A lysine, flanked by a proline and a glycine, carries a positive charge on one loop of ThiS, a sulfur carrier protein from Belliella. That loop and the neighbouring helix and strands form the site for our antibody Fv.

The target sequence is: MDFTVNSEAVHISETCTITQLLQDHLNQSPKGIAIAINQTVIPKNEWDNTAISAGDNIILIKATQGG

The starting antibody is: VH: QVQLPESGPRLVKPSETLSLTCSVSGESISNDDYYWTWIRQHPGKGLEWIGNINDDGFTIYSPSLKTRLTISIDTSKNQFYLRLNSATAADTAVYYCARHYDLGADNPDVPHGLAVWGQGTTVTVSS VL: DIVMTQSPLSLPVTPGEPASISCRSSQSPSDYQLFTSRDWYLQKPGQSPQLLIYLESKRASGVPDRFSGSGSGTYFTLKISRVEAEDVGVYYCMQSLNALLTFGQGTKVEIK

In silico complex, binder last:
Amino acid sequence: MDFTVNSEAVHISETCTITQLLQDHLNQSPKGIAIAINQTVIPKNEWDNTAISAGDNIILIKATQGG
Amino acid sequence: QVQLPESGPRLVKPSETLSLTCSVSGESISNDDYYWTWIRQHPGKGLEWIGNINDDGFTIYSPSLKTRLTISIDTSKNQFYLRLNSATAADTAVYYCARHYDLGADNPDVPHGLAVWGQGTTVTVSS
Amino acid sequence: DIVMTQSPLSLPVTPGEPASISCRSSQSPSDYQLFTSRDWYLQKPGQSPQLLIYLESKRASGVPDRFSGSGSGTYFTLKISRVEAEDVGVYYCMQSLNALLTFGQGTKVEIK
């Protein structure tokens, strides 16, 4: 299926959750980031159970922790 | 001071599982600033990253080893582990554990990079 | 797969003279690779590797100021302004793309 991450095209052959996208395709720890899908912020506690759909527009951003 | 001694069997038979333990002392492995990392070095060769794990159990594996590799963490023992299935002679190496700063942690007071290394342990895969 | 290519692979040096090691990544980071670093490590004979430079140009604690790093695009460079006898060993570049790490093949620095 095809979707975008930060406006770049990504293709994967299988369904995946946000957590699987991060681990298996982006090599990205969930720490220090926020995720929106189609302009809707997805809370971190939902990432294990949120599936990516074809045509989704995913935005990853750095989350500020202060300091 | 933080120390990362590696331990486990130094001789492994082909087809068996290579298993190592890294015991962390001088700080908690539950610290959310770090990845806990395995790296190896074949005889006369360079460094090869194996994989890492954070305090939440999030793992990233080297693509070349991923199908045989498991890295796990036990915060109650302050240890993390390497398991490499179906060992061959090509797995003969010095194995290091190391502490890697997680750039997503955004803590400027913490040493960045692979700043702390174990002394390394040699594992020979031979019949 | 990402390949890190170091040049040169062998570097005989005369103490007091400058030295330079370069590293090239086979790929530029994508915009979704939010956390990247390019580091330099030294493995002295018989020792574990030690961090010299992180984030291309920042010296690790205790590293002398004769070591400096820089980079642009897919290239990054370690420079030693005046080599000392204690600087011998194998130097490795390393790139982290998020949590994925790739080492270069190493540059052996030795006194000629």
């Amino acid at each position: 299926m095809d979707f975008t991450v930060n406006s770049e095209a990504v293709h994967i052959s299988e369904t995946c959750t946000i957590t699987q996208l991060l681990q298996d395709h982006l090599n990205q720890s969930p720490k220090g980031i926020a995720i929106a899908i189609n302009q809707t912020v997805i809370p971190k506690n939902e990432w294990d159970n949120t599936a990516i759909s074809a045509g989704d527009n995913i935005i990853l951003i750095k989350a500020t922790q202060g300091g | 001071q933080v120390q990362l001694p590696e331990s486990g069997p130094r001789l492994v038979k082909p087809s068996e599982t290579l298993s190592l333990t890294c015991s962390v002392s001088g700080e908690s492995i539950s610290n959310d600033d770090y990845y806990w990392t395995w790296i190896r070095q074949h005889p006369g060769k360079g460094l090869e990253w194996i994989g890492n794990i954070n305090d939440d159990g999030f793992t990233i594996y080297s693509p070349s080893l991923k199908t045989r590799l498991t890295i796990s963490i036990d915060t109650s023992k302050n240890q993390f582990y390497l398991r490499l299935n179906s060992a061959t002679a090509a797995d003969t190496a010095v194995y290091y554990c190391a502490r890697h700063y997680d750039l997503g942690a955004d803590n400027p007071d913490v040493p960045h990079g692979l700043a702390v290394w174990g002394q390394g342990t040699t594992v020979t895969v031979s019949s | 797969d990402i390949v890190m290519t170091q040049s040169p692979l062998s570097l005989p040096v005369t103490p007091g003279e400058p030295a330079s090691i370069s590293c090239r990544s086979s790929q530029s980071p994508s915009d979704y690779q939010l956390f990247t670093s390019r580091d330099w490590y030294l493995q002295k004979p018989g020792q574990s590797p030690q961090l010299l430079i992180y984030l291309e140009s920042k010296r690790a604690s205790g590293v002398p100021d004769r070591f400096s790093g820089s980079g642009s695009g897919t290239y990054f460079t370690l420079k030693i302004s005046r080599v000392e006898a204690e600087d011998v060993g194998v130097y490795y570049c390393m790139q982290s793309l998020n949590a994925l790490l790739t080492f270069g093949q190493g540059t052996k620095v030795e006194i000629k």

Every structure and change in binding here comes from computation, with nothing measured at the bench. Numbering is sequential along each chain. Each mutant is built on and compared with the baseline, the best design so far, and its edits are kept only if it improves on it.

What happens with heavy-chain D32Y + light-chain L34Y?

Prediction: affinity is far lower. Heavy-chain Asp32 in CDR-H1 rests against that lysine, target Lys31. Light-chain Leu34 in CDR-L1 lies on the target strand at Leu60, Ile61 and Lys62. The mutant has no reliable pose, and either bulky ring could be responsible.

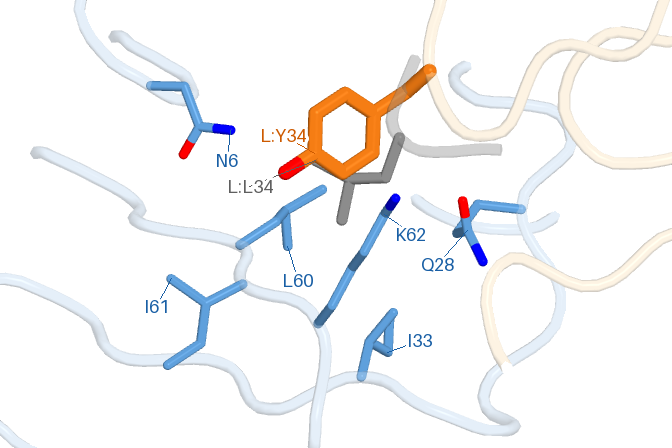
Light-chain L34Y is overlaid on the baseline pose near target Leu60, Ile61 and Lys62, with the old side chain gray, the new orange and the target blue. Only one of the repeated predictions is pictured each time, with dashes for its possible hydrogen bonds; the text goes by what most predictions agree on, which may be fewer bonds.

How does heavy-chain Y35F + light-chain N98D fare?

Prediction: affinity is far higher, and this becomes the baseline. Without its hydroxyl, heavy-chain residue 35 in CDR-H1 goes from grazing target Ser29 to packing against it. Light-chain Asp98 in CDR-L3 still hydrogen-bonds to target Gln28 but, lacking an amide donor, releases the Leu26 backbone.

Elsewhere, heavy-chain Lys66 gains a hydrogen bond to the backbone of target Asp24, while heavy-chain Asp55 loses its salt bridge to Lys31. Neither edit can claim the gain alone.

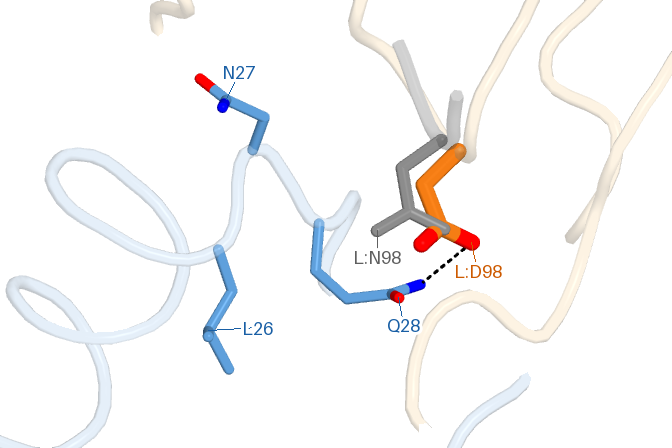
Light-chain N98D is shown beside target Leu26, Asn27 and Gln28.

What does light-chain Y32D do?

Prediction: affinity falls steeply. This CDR-L1 tyrosine covers target Val5, Asn6, Glu8 and Leu26, and with aspartate no dependable pose emerges. A small acid probably leaves the greasy side chains uncovered and may also repel Glu8.

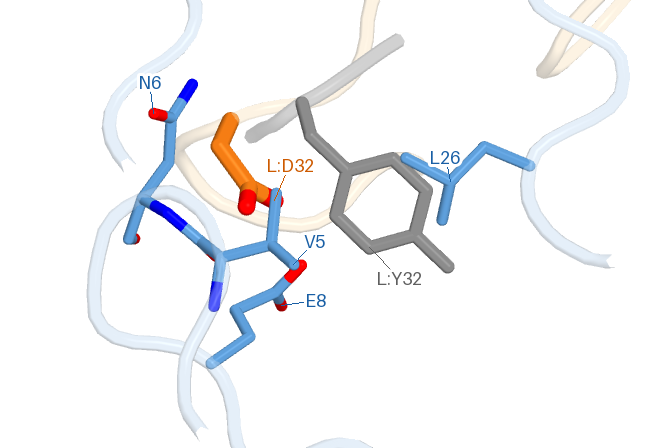
Light-chain Y32D is overlaid on the baseline pose by target Val5, Asn6, Glu8 and Leu26.

And heavy-chain N54S + light-chain D98N?

Prediction: affinity is lower. Heavy-chain Asn54 in CDR-H2 only brushes target Pro30, and serine makes no lasting contact. The restored light-chain Asn98 still bonds to Gln28, but the bond from heavy-chain Lys66 to Asp24 disappears. This hints that aspartate is preferable at 98, though the serine clouds the comparison.

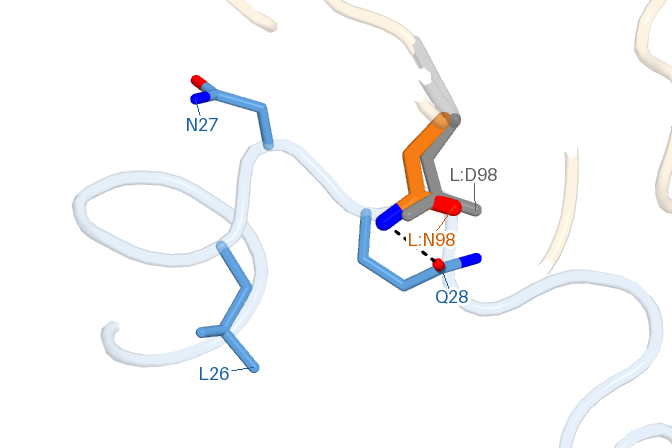
Light-chain D98N appears with target Leu26, Asn27 and Gln28.

Where does light-chain S30D take us?

Prediction: to much lower affinity. Light-chain Ser30 in CDR-L1 hydrogen-bonds to target Glu8, and the mutant cannot be placed with confidence. Replacing a hydroxyl donor with a carboxylate plausibly turns attraction into repulsion.

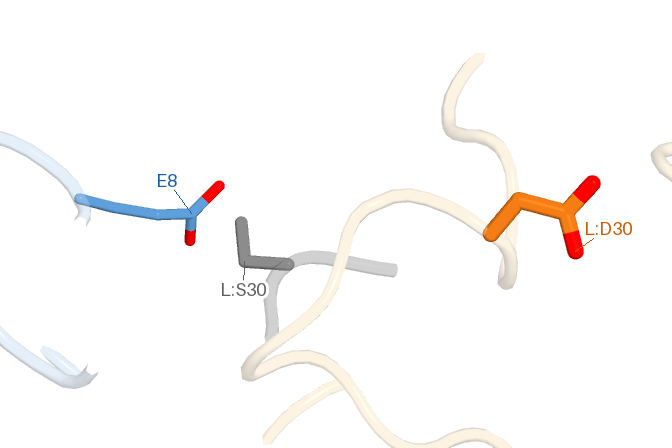
Light-chain S30D is superimposed on the baseline pose beside target Glu8.

What about heavy-chain D32H + light-chain A99Q?

Prediction: affinity drops sharply. In this baseline, heavy-chain Asp32 holds target Lys31 by a salt bridge and a backbone hydrogen bond, while light-chain Ala99 in CDR-L3 pairs backbone to backbone with Asn27. The mutant's pose is uncertain. Histidine removes the negative charge and glutamine may crowd a close approach, but we cannot separate the effects.

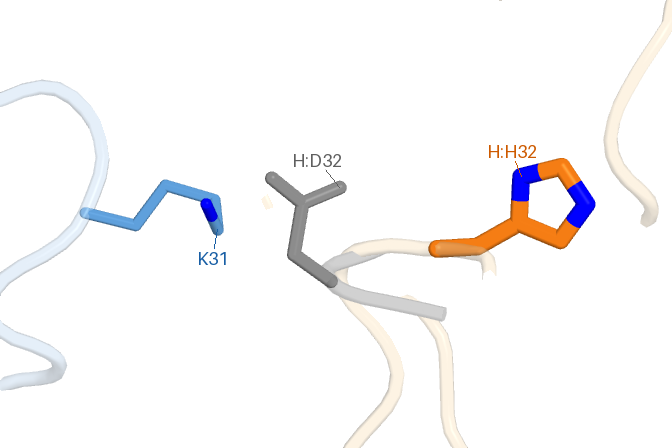
Heavy-chain D32H is overlaid on the baseline pose next to target Lys31.

How does heavy-chain D32S + F58H compare?

Prediction: its affinity is much lower. Serine cannot form the salt bridge to target Lys31. Heavy-chain Phe58 in CDR-H2 nestles against target Thr19, Leu22 and Gln23 on the helix and Gln28 and Pro30 on the loop. A smaller, more polar histidine may suit that surface poorly, though no trustworthy pose is available to check.

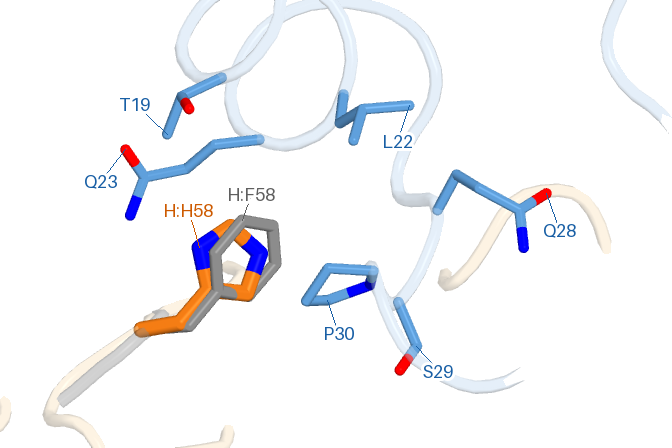
Heavy-chain F58H is laid over the baseline pose among target Thr19, Leu22, Gln23, Gln28 and Pro30.

What follows from heavy-chain Y61N + light-chain A99F?

Prediction: a large loss of affinity. Heavy-chain Tyr61 in CDR-H2 hardly reaches target Asn27, whereas light-chain Ala99 bonds to its backbone. No convincing pose remains. Both larger residues tried at 99 accompany big losses, suggesting limited room, but each comes with another edit.

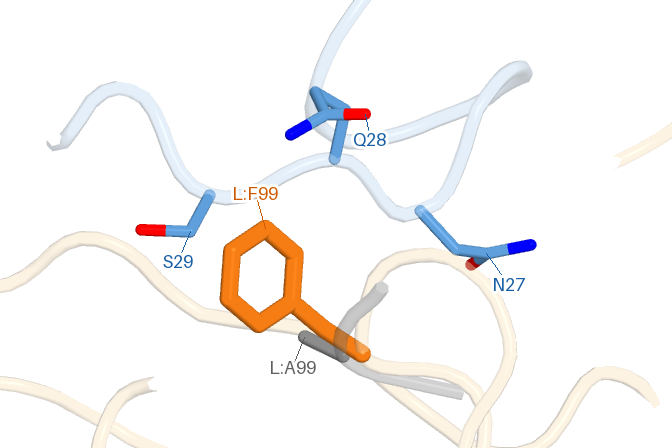
Light-chain A99F is overlaid on the baseline pose near target Asn27, Gln28 and Ser29.

What does heavy-chain F58L do on its own?

Prediction: affinity is far lower. Leucine retains the hydrophobic character, yet the mutant finds no secure pose. The surface between target Leu22 and Pro30 seems to need the breadth and flatness of the phenyl ring.

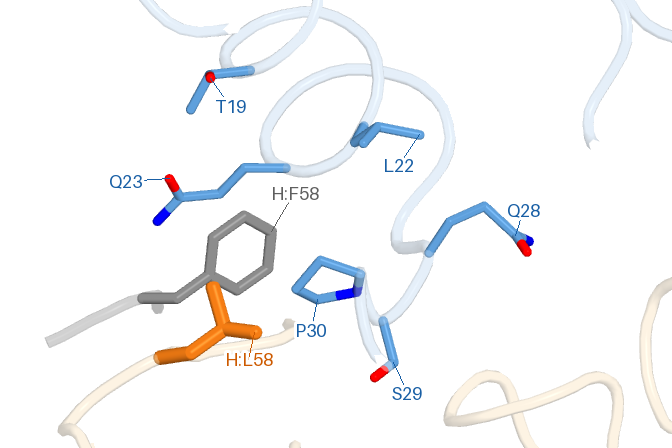
Heavy-chain F58L is shown with target Thr19, Leu22, Gln23, Gln28 and Pro30.

Where does heavy-chain D32E + light-chain L100F land?

Prediction: affinity is about unchanged, so the baseline stands. Heavy-chain Glu32 keeps the backbone bond to target Lys31 but loses the salt bridge, and heavy-chain Asp102 also leaves that lysine. Heavy-chain Asp55 takes over the bridge, which may compensate. In CDR-L3, light-chain Phe100 rests on Asn27 as leucine does.

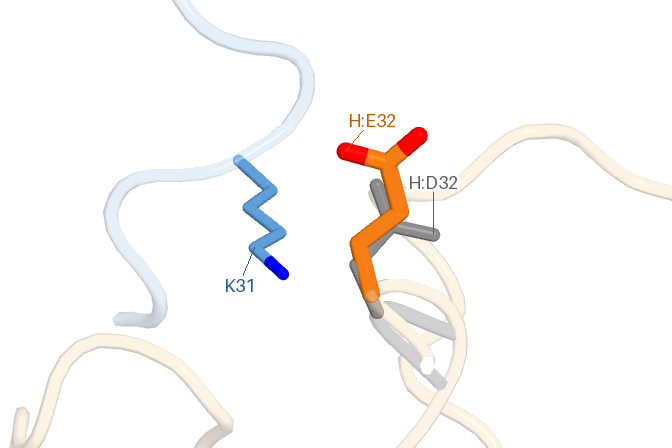
Heavy-chain D32E is shown beside target Lys31.

What happens with light-chain Y32S?

Prediction: affinity is greatly reduced. The tyrosine's cover over target Val5, Asn6, Glu8 and Leu26 gives way to an unresolved pose. Since neutral serine fares poorly too, the missing ring is a likelier common cause than charge.

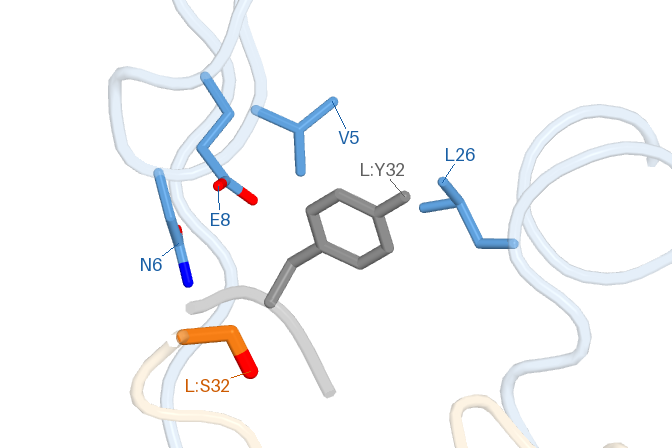
Light-chain Y32S is superimposed on the baseline pose by target Val5, Asn6, Glu8 and Leu26.

How about heavy-chain D102F + light-chain S30N?

Prediction: much lower affinity results. In CDR-H3, heavy-chain Asp102 hydrogen-bonds to target Ser29 and touches Lys31, while phenylalanine merely leans on Ser29. Light-chain Asn30 likewise touches Glu8 without serine's hydrogen bond. Heavy-chain Asp55 gains its salt bridge, but the Lys66 bond to Asp24 goes. Packing seems a poor substitute for these polar links.

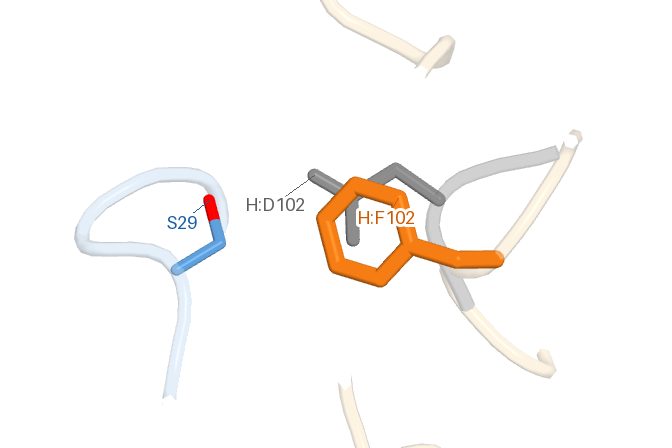
Heavy-chain D102F is shown near target Ser29, with the old binder laid onto the new pose.

What does light-chain D31P bring?

Prediction: affinity is higher, making this the new baseline. Light-chain Asp31 in CDR-L1 bonds through its backbone to target Asn6 and Glu8, but puts its negative charge close to Glu8. Proline keeps the Asn6 bond and packs against Glu8 instead.

Relief of repulsion probably helps, and proline may also steady the loop. Across the interface, heavy-chain Asp55 regains its salt bridge to Lys31 as Asp102 lets go of that residue.

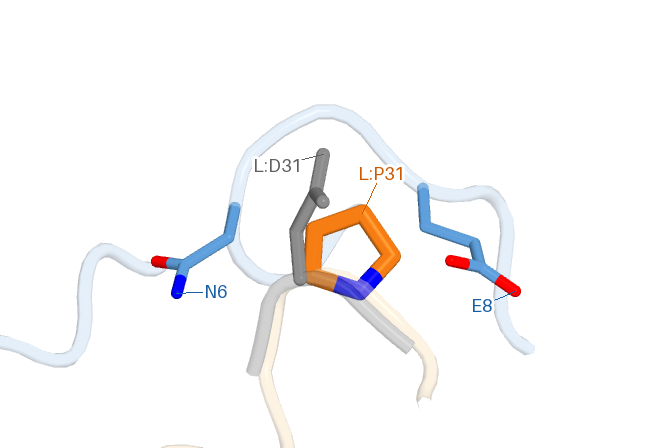
Light-chain D31P is shown with target Asn6 and Glu8.

What comes of light-chain S30N + L34Y?

Prediction: affinity is far lower. Light-chain Asn30 loses steady contact with target Glu8. Light-chain Tyr34 hydrogen-bonds to Asn6 and the Leu60 backbone, but gives up leucine's packing on Leu60 and Ile61 and its backbone bond to Lys62. Its neighbours Tyr32 and Phe35 lose contacts too, so the new bonds may come at the expense of the loop's overall fit.

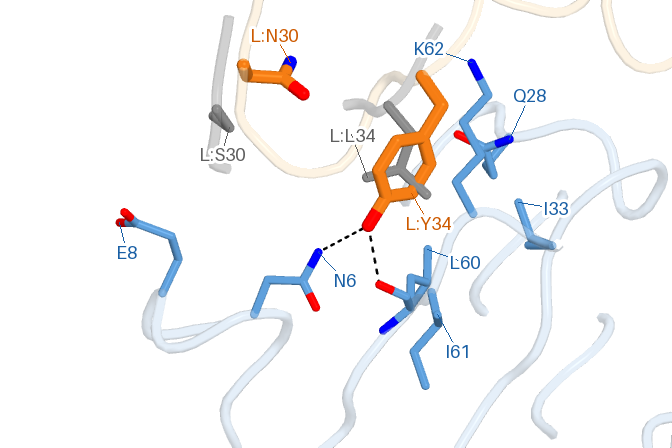
Light-chain S30N + L34Y is shown with target Asn6, Glu8, Ile33, Leu60, Ile61 and Lys62.

And heavy-chain Y61W + light-chain S30R?

Prediction: affinity stays roughly level, and neither edit is kept. Heavy-chain Trp61 packs against target Gln23, and light-chain Arg30 forms a salt bridge with Glu8. Losses may offset these gains, including a hydrogen bond from heavy-chain Thr59 to Gln23 and light-chain Tyr32's contact with Asn6.

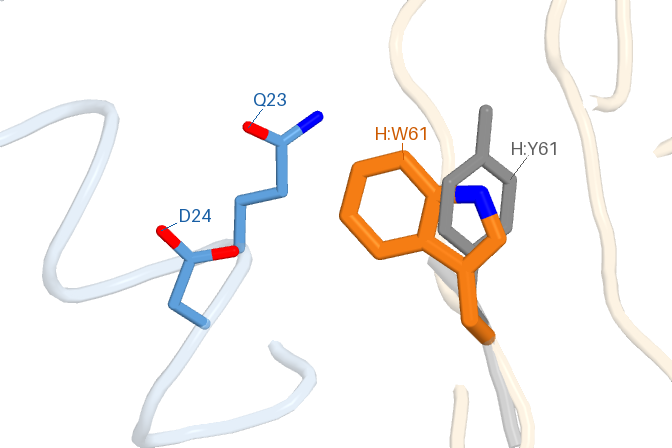
Heavy-chain Y61W appears beside target Gln23 and Asp24.

What is the effect of light-chain F35K?

Prediction: affinity goes down. This CDR-L1 phenylalanine lies against target Gly32, Ile33 and Lys62, but lysine retains only Lys62, a like-charged neighbour. Lost hydrophobic cover apparently outweighs a new backbone bond between heavy-chain Gly104 and target Gly32.

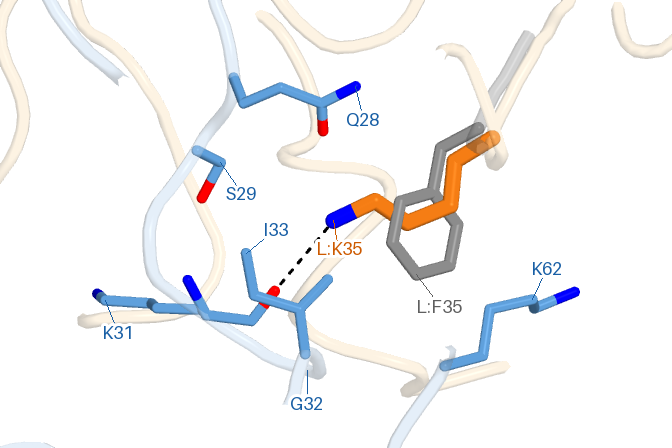
Light-chain F35K is shown near target Gly32, Ile33 and Lys62.

How does heavy-chain T59N + light-chain D98E turn out?

Prediction: its affinity is lower. Heavy-chain residue 59 in CDR-H2 still bonds to target Gln23, and light-chain residue 98 to Gln28, so the local contacts do not explain the result. Heavy-chain Lys66 loses Asp24 and light-chain Leu34 loses its backbone bond to Lys62, perhaps because the changed side chains shift the pose.

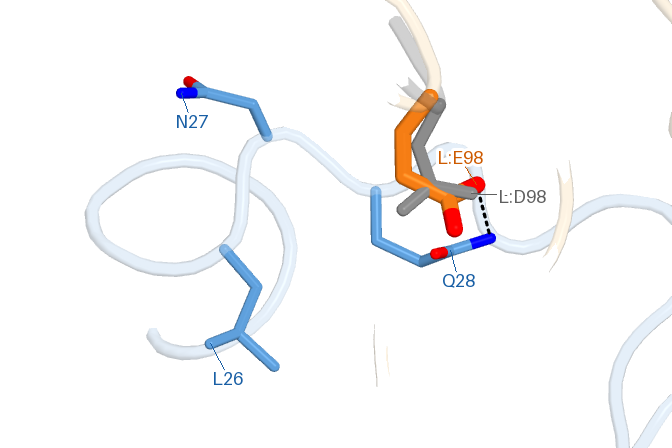
Light-chain D98E is shown with target Leu26, Asn27 and Gln28.

What about heavy-chain D32L + D102N?

Prediction: affinity declines. Heavy-chain residue 32 loses its backbone bond to target Lys31, and residue 102 its hydrogen bond to Ser29. Heavy-chain Asp33 and Asp56 form salt bridges with Lys31, which may cushion the loss, but Lys66 again parts from Asp24.

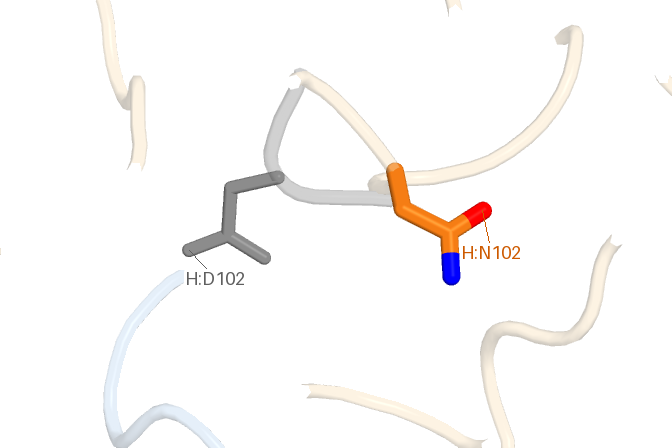
Heavy-chain D102N is shown with the old binder laid onto the new pose and no target residue close enough to draw.

The best design overall carries heavy-chain Y35F and light-chain D31P + N98D. Its predicted affinity is far higher than at the start, with moderate confidence in the modelled interface.

Its sequence is: VH: QVQLPESGPRLVKPSETLSLTCSVSGESISNDDYFWTWIRQHPGKGLEWIGNINDDGFTIYSPSLKTRLTISIDTSKNQFYLRLNSATAADTAVYYCARHYDLGADNPDVPHGLAVWGQGTTVTVSS VL: DIVMTQSPLSLPVTPGEPASISCRSSQSPSPYQLFTSRDWYLQKPGQSPQLLIYLESKRASGVPDRFSGSGSGTYFTLKISRVEAEDVGVYYCMQSLDALLTFGQGTKVEIK

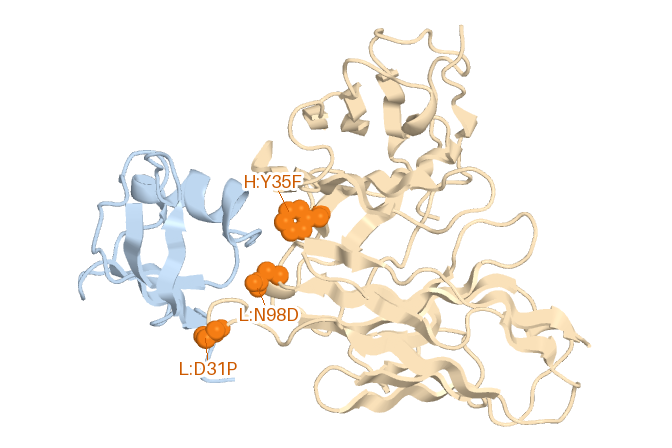
The final complex shows the target in pale blue, the binder in pale orange and the side chains changed from the start as orange spheres.

So what does this target want? The predictions most clearly favor aromatic cover: heavy-chain Phe58 between the helix and Pro30, light-chain Tyr32 over Val5 and Leu26, and light-chain Phe35 against Ile33. Near target Glu8, they favor a partner such as serine or arginine at light-chain 30 and proline at 31, with acids avoided throughout light-chain 30 to 32.

Paired edits give weaker evidence for light-chain Leu34 on the strand, a small residue at light-chain 99, and heavy-chain Phe35 together with light-chain Asp98 along the Gln28 and Ser29 loop. They also support keeping heavy-chain Asp102 by Ser29 and acidic residues around Lys31, although the salt-bridge partner can vary. Above all, the predictions favor keeping the rings that cover the target, and they give no reward for extra contacts that displace existing ones.